# Refining a minibinder against holo-[acyl-carrier-protein] synthase

The starting design is a 72-residue, three-helix minibinder that rests its second helix against holo-[acyl-carrier-protein] synthase from Actinomycetaceae. All structures and binding effects described here are computed, not measured.

Target sequence: MRDPRPDRAVLAQGSGVDLVGVADFAQRVGAPGSAFPRVFTDAEWASCLGLDEGWSVERVNAGGPALGPRAGESLAARWAAKEAAVKAWSAILIGQAPPIHPEELDWSEIEVVHDLWRRPLLRFRGRVGARLDELAESLDAELDWSLSLSHDSGFALALVHVLAFGARPDTPGPQ

Starting binder: GTVRISKDRLEQALRTIADPDSQPPVLLFRLSWLNEVGKSPKLEGETVEITDEELEDLKARVVAAYEERKRR

A model of the two together, with the target as the first chain:
């Protein structure tokens, strides 16, 4: 008898990459009236805004910069991650309609969180989460996400992979 | 008088005040939103009217929440 085949296989996969200029991003996020405050969850804001010292009620009331340099870099990386995630799930669906139209996408539902070892990972919530569950169901698969972040020299980069795991085609059922 | 504020920003500020676990830096960021009310004609999305008194009360509530969370 040859090696038994695993009863699970990768049925589909997608990748996404995004590169964000930190200075340009920080200027856009800080602009009065911008929509970017809705992009990030309270947890993401707290994680990023807490990186810079010297923030106070007095500074805010005096009209100082909206973001410190460390917050800007960290938020840019999360923005890149959200963009890369959309590209990754779109790549699974080559030739099919996207699960969510861009105008309906709530970016805060794609959340960057960290594990106990401070490694970044994605959490999907709300309508995004529901539509990704529907995608997984339509593929008869489970989705496995991976995220890698880097920043250097004024840029933030995110790489996202998604793998759809399911039963191998023609795998015999249990007896 | 009255001023117009983004409905989304108003709701997020109120939610942040109400959340006992909200973090001080987020509350400061919400205060920066409220300080920009009435300074830009360019508002995105749905807006609501609030009185000047309601706006100043909201700012005071954000500052109070900030000071409370900071002392923890």
């Amino acid at each position: 008898m040859r090696d038994p085949r695993p009863d699970r296989a990768v049925l589909a996969q997608g990748s996404g990459v995004d590169l964000v200029g930190v200075a340009d991003f920080a200027q856009r996020v800080g602009a009065p009236g911008s929509a970017f405050p809705r992009v990030f969850t309270d947890a993401e804001w707290a994680s990023c805004l807490g990186l810079d010292e010297g923030w106070s009620v007095e500074r805010v009331n005096a009209g100082g910069p909206a973001l410190g340099p460390r917050a800007g870099e960290s938020l840019a990386a999360r923005w890149a991650a959200k963009e890369a995630a959309v590209k990754a799930w779109s790549a699974i669906l080559i030739g099919q309609a996207p699960p969510i139209h861009p105008e309906e996408l709530d970016w805060s539902e794609i959340e960057v969180v960290h594990d106990l070892w401070r490694r970044p990972l994605l959490r999907f919530r709300g309508r995004v989460g529901a539509r990704l569950d529907e995608l997984a169901e339509s593929l008869d698969a489970e989705l496995d996400w991976s995220l890698s972040l880097s920043h250097d020299s004024g840029f933030a980069l995110a790489l996202v992979h998604v793998l759809a795991f399911g039963a191998r085609p023609d795998t015999p059922g249990p007896q | 008088g009255t001023v117009r504020i983004s409905k989304d920003r108003l709701e997020q500020a109120l939610r942040t005040i109400a959340d006992p676990d909200s973090q001080p830096p987020v509350l400061l960021f919400r205060l920066s939103w409220l300080n920009e009310v009435g300074k830009s004609p360019k508002l995105e999305g749905e807006t609501v009217e609030i009185t000047d008194e309601e706006l100043e009360d909201l700012k005071a509530r954000v500052v109070a929440a900030y000071e409370e969370r900071k002392r923890r």

Along helix 2, the binder's P25, V26 and F29 cover the target's W45, A46, L49 and G50, while the binder's L28 sits among the target's W55, S56, V57 and V60. Polar contacts accompany this packing. The binder's R15 and R30 form salt bridges with target D42, and its D8 pairs with target R38. Binder R9 hydrogen-bonds to the backbone of target S34, and binder N35 to target N61.

Every edit is made in the binder, and each variant is compared with the best design so far, called the reference.

## 1. D8F and F29Y

When D8F and F29Y are applied, predicted binding strengthens. In helix 1, F8 gives up the salt bridge but lies against both P37 and R38 of the target. Binder Y29 keeps the contacts with target W45 and L49. Added nonpolar packing may outweigh the lost charge pair, though neither edit is tested alone. This variant becomes the reference.

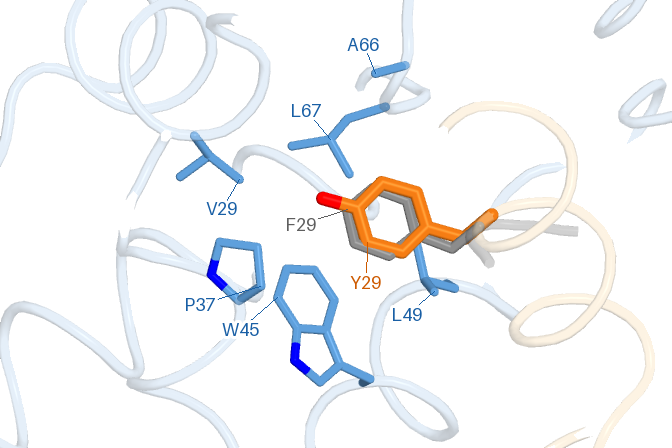
F29Y, with the old side chain in gray, the new one in orange, and target residues including P37, W45 and L49 in blue. In every panel, a dashed line is a polar contact in that particular model; the text follows the consensus of the predictions, so the two can differ.

## 2. F8D, P25A, L28E and Y29F

Carrying F8D, P25A, L28E and Y29F, the modelled complex appears far less stable than the reference, and the binder has no reliable placement. Two edits merely restore starting residues, so suspicion falls on P25A and L28E; the latter would bring a charge into a nonpolar patch. The edits are dropped.

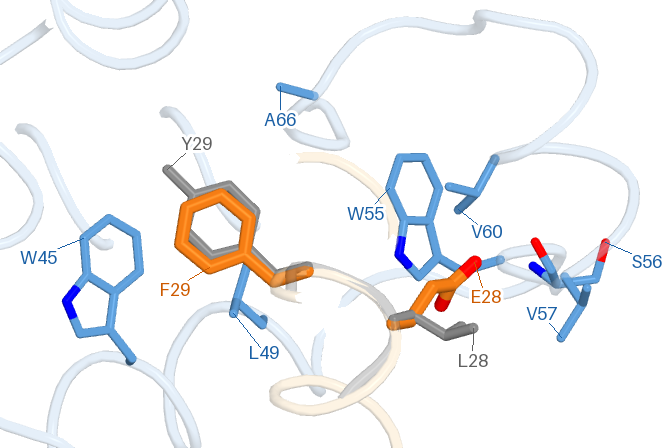
L28E and Y29F, overlaid on the reference pose, near target W45, L49, W55, V57 and V60.

## 3. L28M

L28M is predicted to impair binding severely, leaving no dependable bound arrangement. Methionine is also hydrophobic, but longer, unbranched and more flexible than leucine. The target patch around W55, V57 and V60 therefore seems sensitive to shape. Leucine stays.

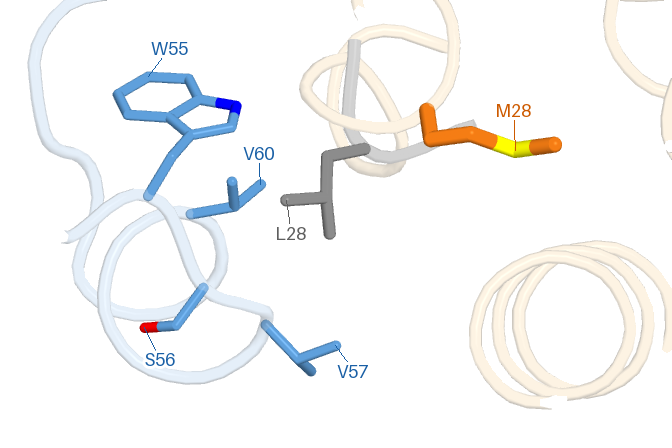
L28M, overlaid on the reference pose, among target W55, S56, V57 and V60.

## 4. K7E and F8D

With K7E and F8D, binding is expected to weaken. Binder position 7 has no lasting target contact before or after, while D8 touches target R38 but loses P37. This suggests that the aromatic ring is useful, although the charge reversal next door could contribute. Neither edit is kept.

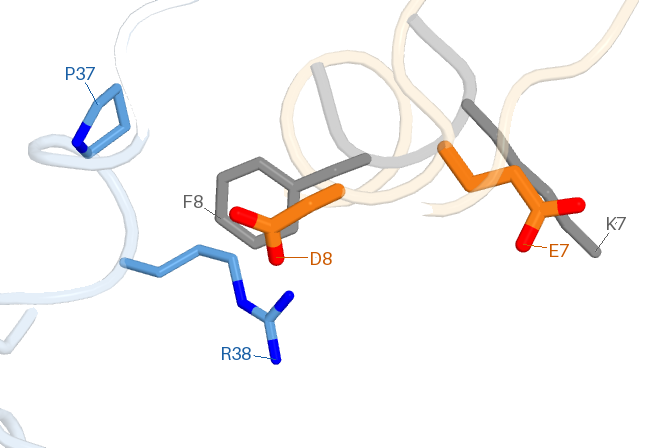
F8D and K7E, shown with target P37 and R38.

## 5. L28V and E36N

With L28V and E36N, the computed complex looks much less stable, and its geometry becomes uncertain. Binder E36 only grazes target G30 and P32, so the likelier cause is a valine too short to reach leucine's partners. The pair cannot establish that, and the reference stands.

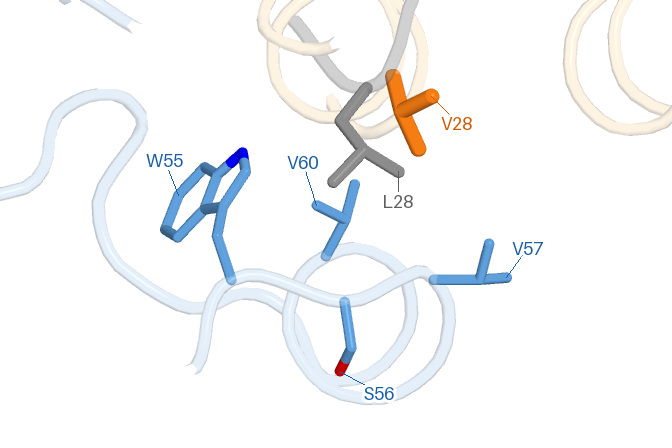
L28V, superimposed on the reference pose, with target W55, S56, V57 and V60.

## 6. W33L

W33L appears to have essentially no effect on predicted binding. Leucine on helix 2 meets target P37 as tryptophan does, and binder Q12 gains a hydrogen bond to that proline's backbone. The large ring seems dispensable, but without a clear gain the reference retains W33.

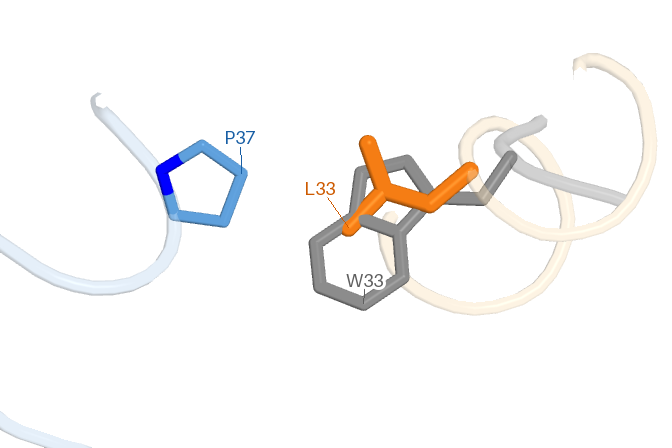
W33L beside target P37.

## 7. P25I

When P25I is applied, modelled binding strengthens. Near the start of helix 2, proline touches target L49 and G50, whereas isoleucine reaches A46, L49 and W55. Its branched side chain plausibly covers this hydrophobic surface better. P25I joins the reference.

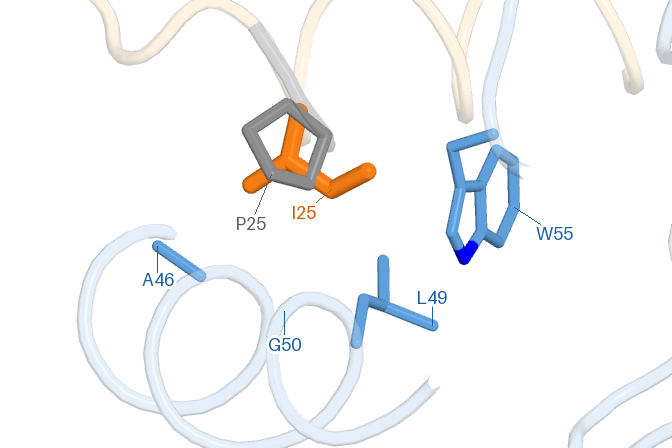
P25I with target A46, L49, G50 and W55.

## 8. F8N, L28D, R30A and E44Q

Carrying F8N, L28D, R30A and E44Q, the complex is predicted to be far less stable, with no credible docking. In the reference, binder F8 and L28 supply nonpolar packing, while R30 and E44 form salt bridges with target D42 and R38, respectively. All that chemistry changes at once, so no single edit can be blamed. None is retained.

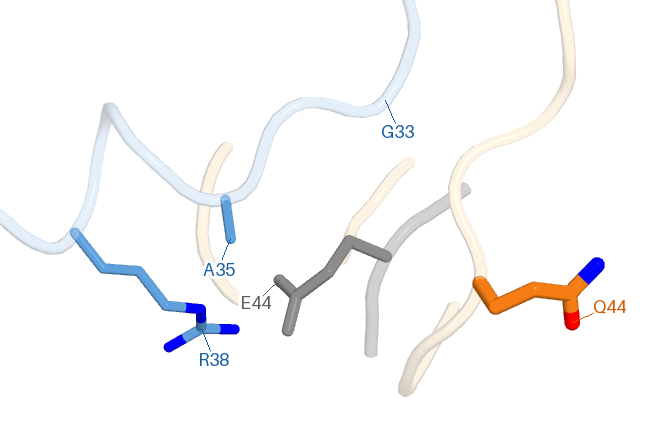
E44Q, overlaid on the reference pose, near target G33, A35 and R38.

## 9. S22A, Q23N, L43Y and V63L

Together, S22A, Q23N, L43Y and V63L appear to improve computed binding. In a binder loop, Y43 reaches target G33, where leucine made no steady contact. Binder N23 and L63 keep their predecessors' contacts with target A46 and V57, and A22 stays off the interface. The binder's E36 and P41 also settle against target P32. Better coverage of this target loop may explain the gain, and all four edits enter the reference.

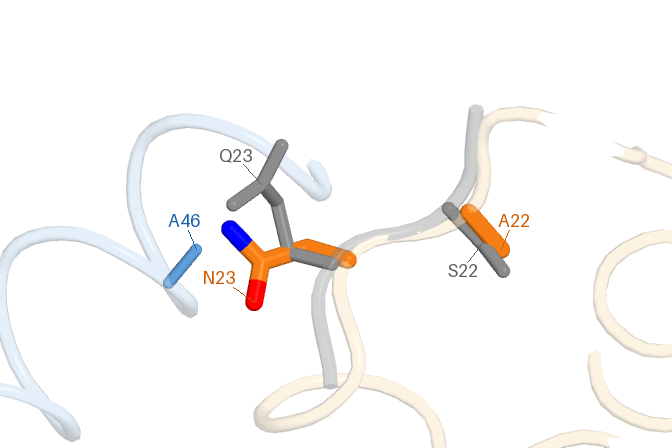
Q23N and S22A, shown with target A46.

## 10. N23H and Y43A

When N23H and Y43A are applied, binding is expected to weaken sharply. Binder H23 still meets target A46, but A43 only brushes target G33. Binder R9 loses its contact with that glycine, although S40 gains one with target P32. A broad ring may suit the exposed backbone at glycine, though histidine could share the blame. Both edits are discarded.

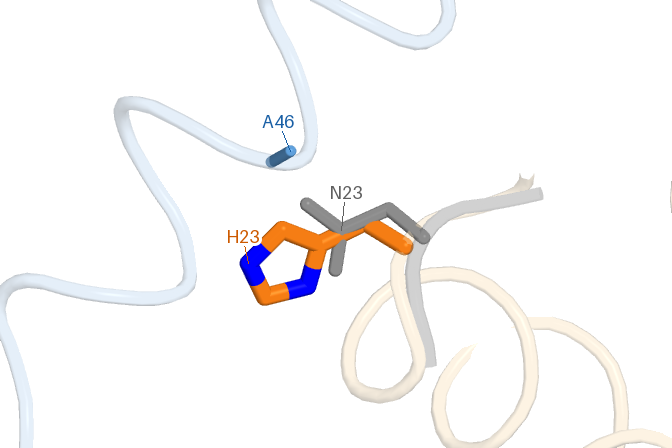
N23H beside target A46.

## 11. I25Q, W33V, N35S and P41L

With I25Q, W33V, N35S and P41L, the modelled complex appears much less stable, and no trustworthy pose emerges. Glutamine would put a polar group against target A46 and L49, while serine may be too short for the hydrogen bonds to target V60 and N61. The other edits alter the partners of target P37 and P32. These effects cannot be separated, and the reference is unchanged.

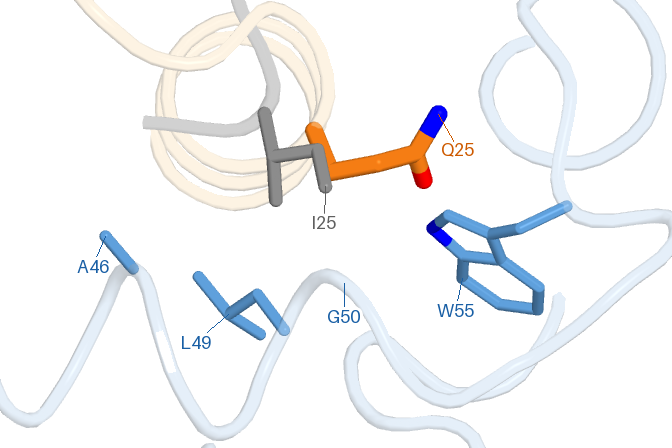
I25Q with target A46, L49, G50 and W55.

## 12. F8D, N23S, L28E and E36N

F8D, N23S, L28E and E36N are predicted to impair binding greatly. The binder cannot be placed with confidence, so its new contacts are unknown. Acidic side chains replace the nonpolar partners of target P37, W55 and V57, a plausible but unproven cause. The variant is set aside.

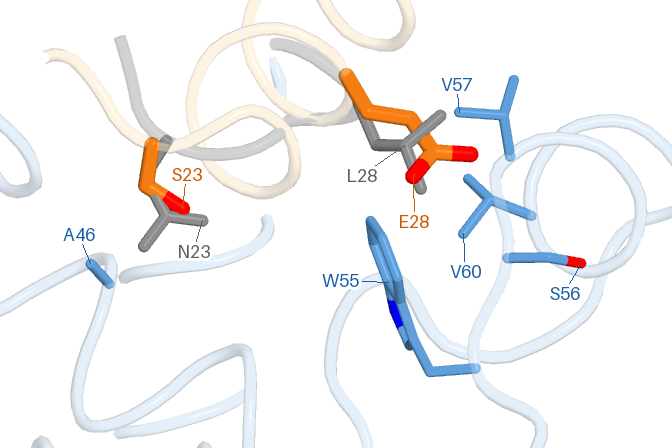
L28E and N23S with target A46, W55, S56, V57 and V60.

## 13. Y29M

When Y29M is applied, computed binding weakens. Methionine still touches target W45 and L49. Elsewhere, binder S40 gains contacts with target P32 and G33 as binder P41 leaves P32. These contacts do not clearly explain the loss, though an aromatic ring may fit the target's tryptophan better than a flexible chain does. Y29 stays.

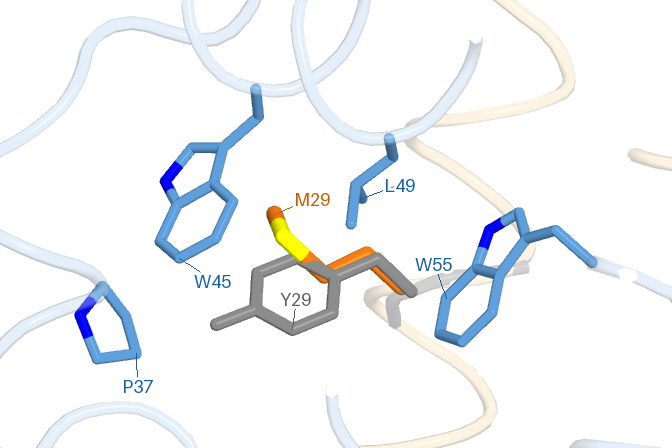
Y29M with target P37, W45, L49 and W55.

## 14. R9V

Carrying R9V, the predicted complex appears far less stable. From helix 1, arginine lies against target G33 and hydrogen-bonds to the S34 backbone. Valine, short and without a side-chain donor, makes no steady target contact. New contacts elsewhere with target P32 and V60 apparently fail to compensate, and R9 is kept.

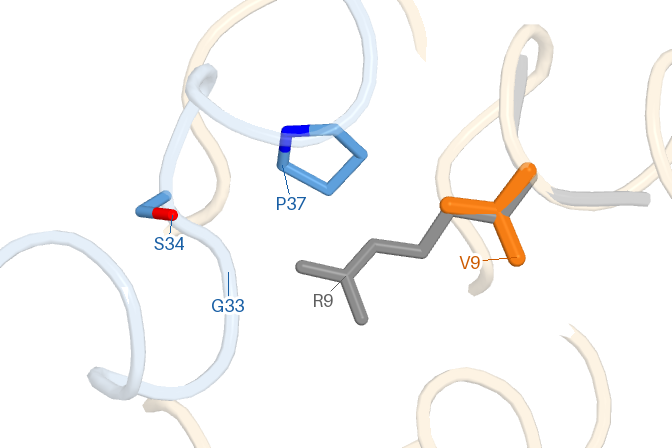
R9V with target G33, S34 and P37.

## 15. L28F

L28F appears to impair modelled binding heavily, leaving the binder's position unresolved. The rigid ring may be too bulky for leucine's place against target W55, S56 and V57. As with methionine, hydrophobicity alone seems insufficient. The reference keeps L28.

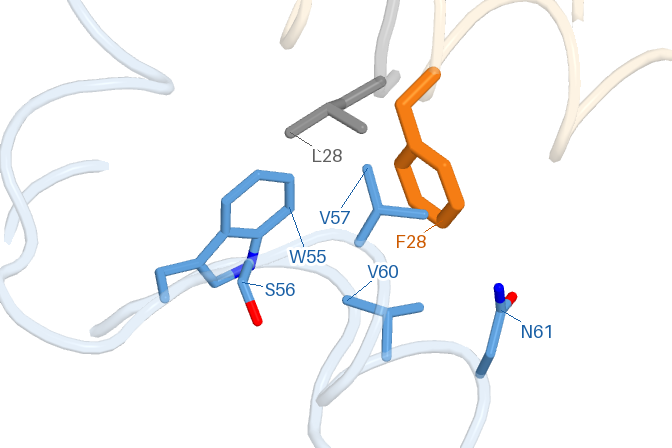
L28F with target W55, S56, V57, V60 and N61.

## 16. R9F

With R9F, binding is expected to weaken greatly. Phenylalanine finds target P37 but gives up the G33 contact and the S34 hydrogen bond, and binder E36 and P41 both lose target P32. Taken with R9V, this suggests that the position needs arginine's reach and hydrogen bonding. The edit is dropped.

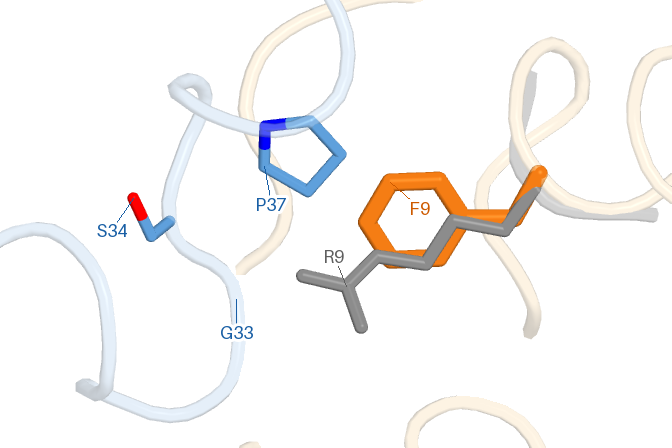
R9F with target G33, S34 and P37.

## 17. R9K, V26A, L31M and E36V

Carrying R9K, V26A, L31M and E36V, the computed complex looks far less stable, with no convincing bound arrangement. Lysine keeps the charge but lacks arginine's hydrogen-bonding geometry. The other edits change residues that meet target D42, A46, V60 and P32, so the cause remains open. The reference stands.

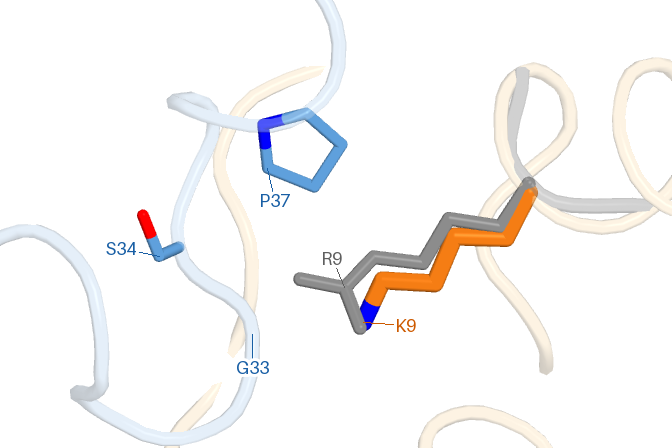
R9K, superimposed on the reference pose, near target G33, S34 and P37.

## The final design

The best design is variant 9, which is predicted to bind far better than the start. It carries D8F, S22A, Q23N, P25I, F29Y, L43Y and V63L, and its interface is modelled with confidence.

Final binder: GTVRISKFRLEQALRTIADPDANPIVLLYRLSWLNEVGKSPKYEGETVEITDEELEDLKARVLAAYEERKRR

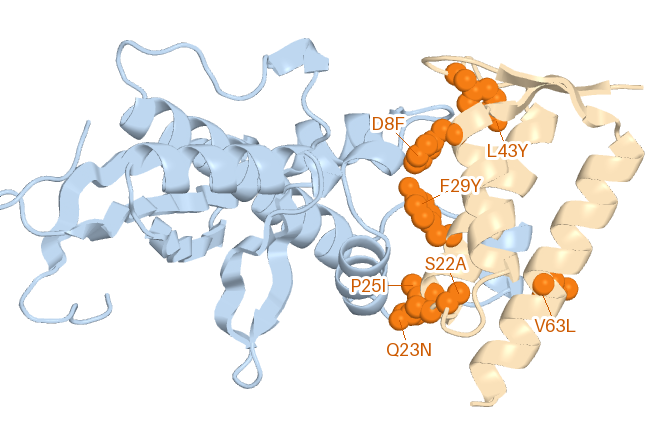
The whole final complex, with the target in pale blue, the binder in pale orange, and side chains that differ from the start as orange spheres.

## What this target wants from a binder

The predictions favor a closely fitted hydrophobic face on binder helix 2. Position 28 prefers leucine against target W55, S56 and V57, and every variant replacing it fares far worse. Isoleucine beats proline at binder position 25, beside target A46 and L49, and tyrosine beats methionine at 29, beside target W45. Binder position 33 accepts either tryptophan or leucine.

Around that core, the predictions favor arginine at binder position 9, reaching the backbone of target S34. Aromatic rings at binder positions 8 and 43 also seem useful against target P37 and G33, though the evidence comes from combined edits. The final interface retains binder R30's salt bridge to target D42 and binder N35's hydrogen bonds to target V60 and N61, neither tested alone.

The predictions argue against putting charged or polar groups on the hydrophobic face, replacing binder R9 with a nonpolar residue, or assuming that another hydrophobic side chain can stand in for binder L28.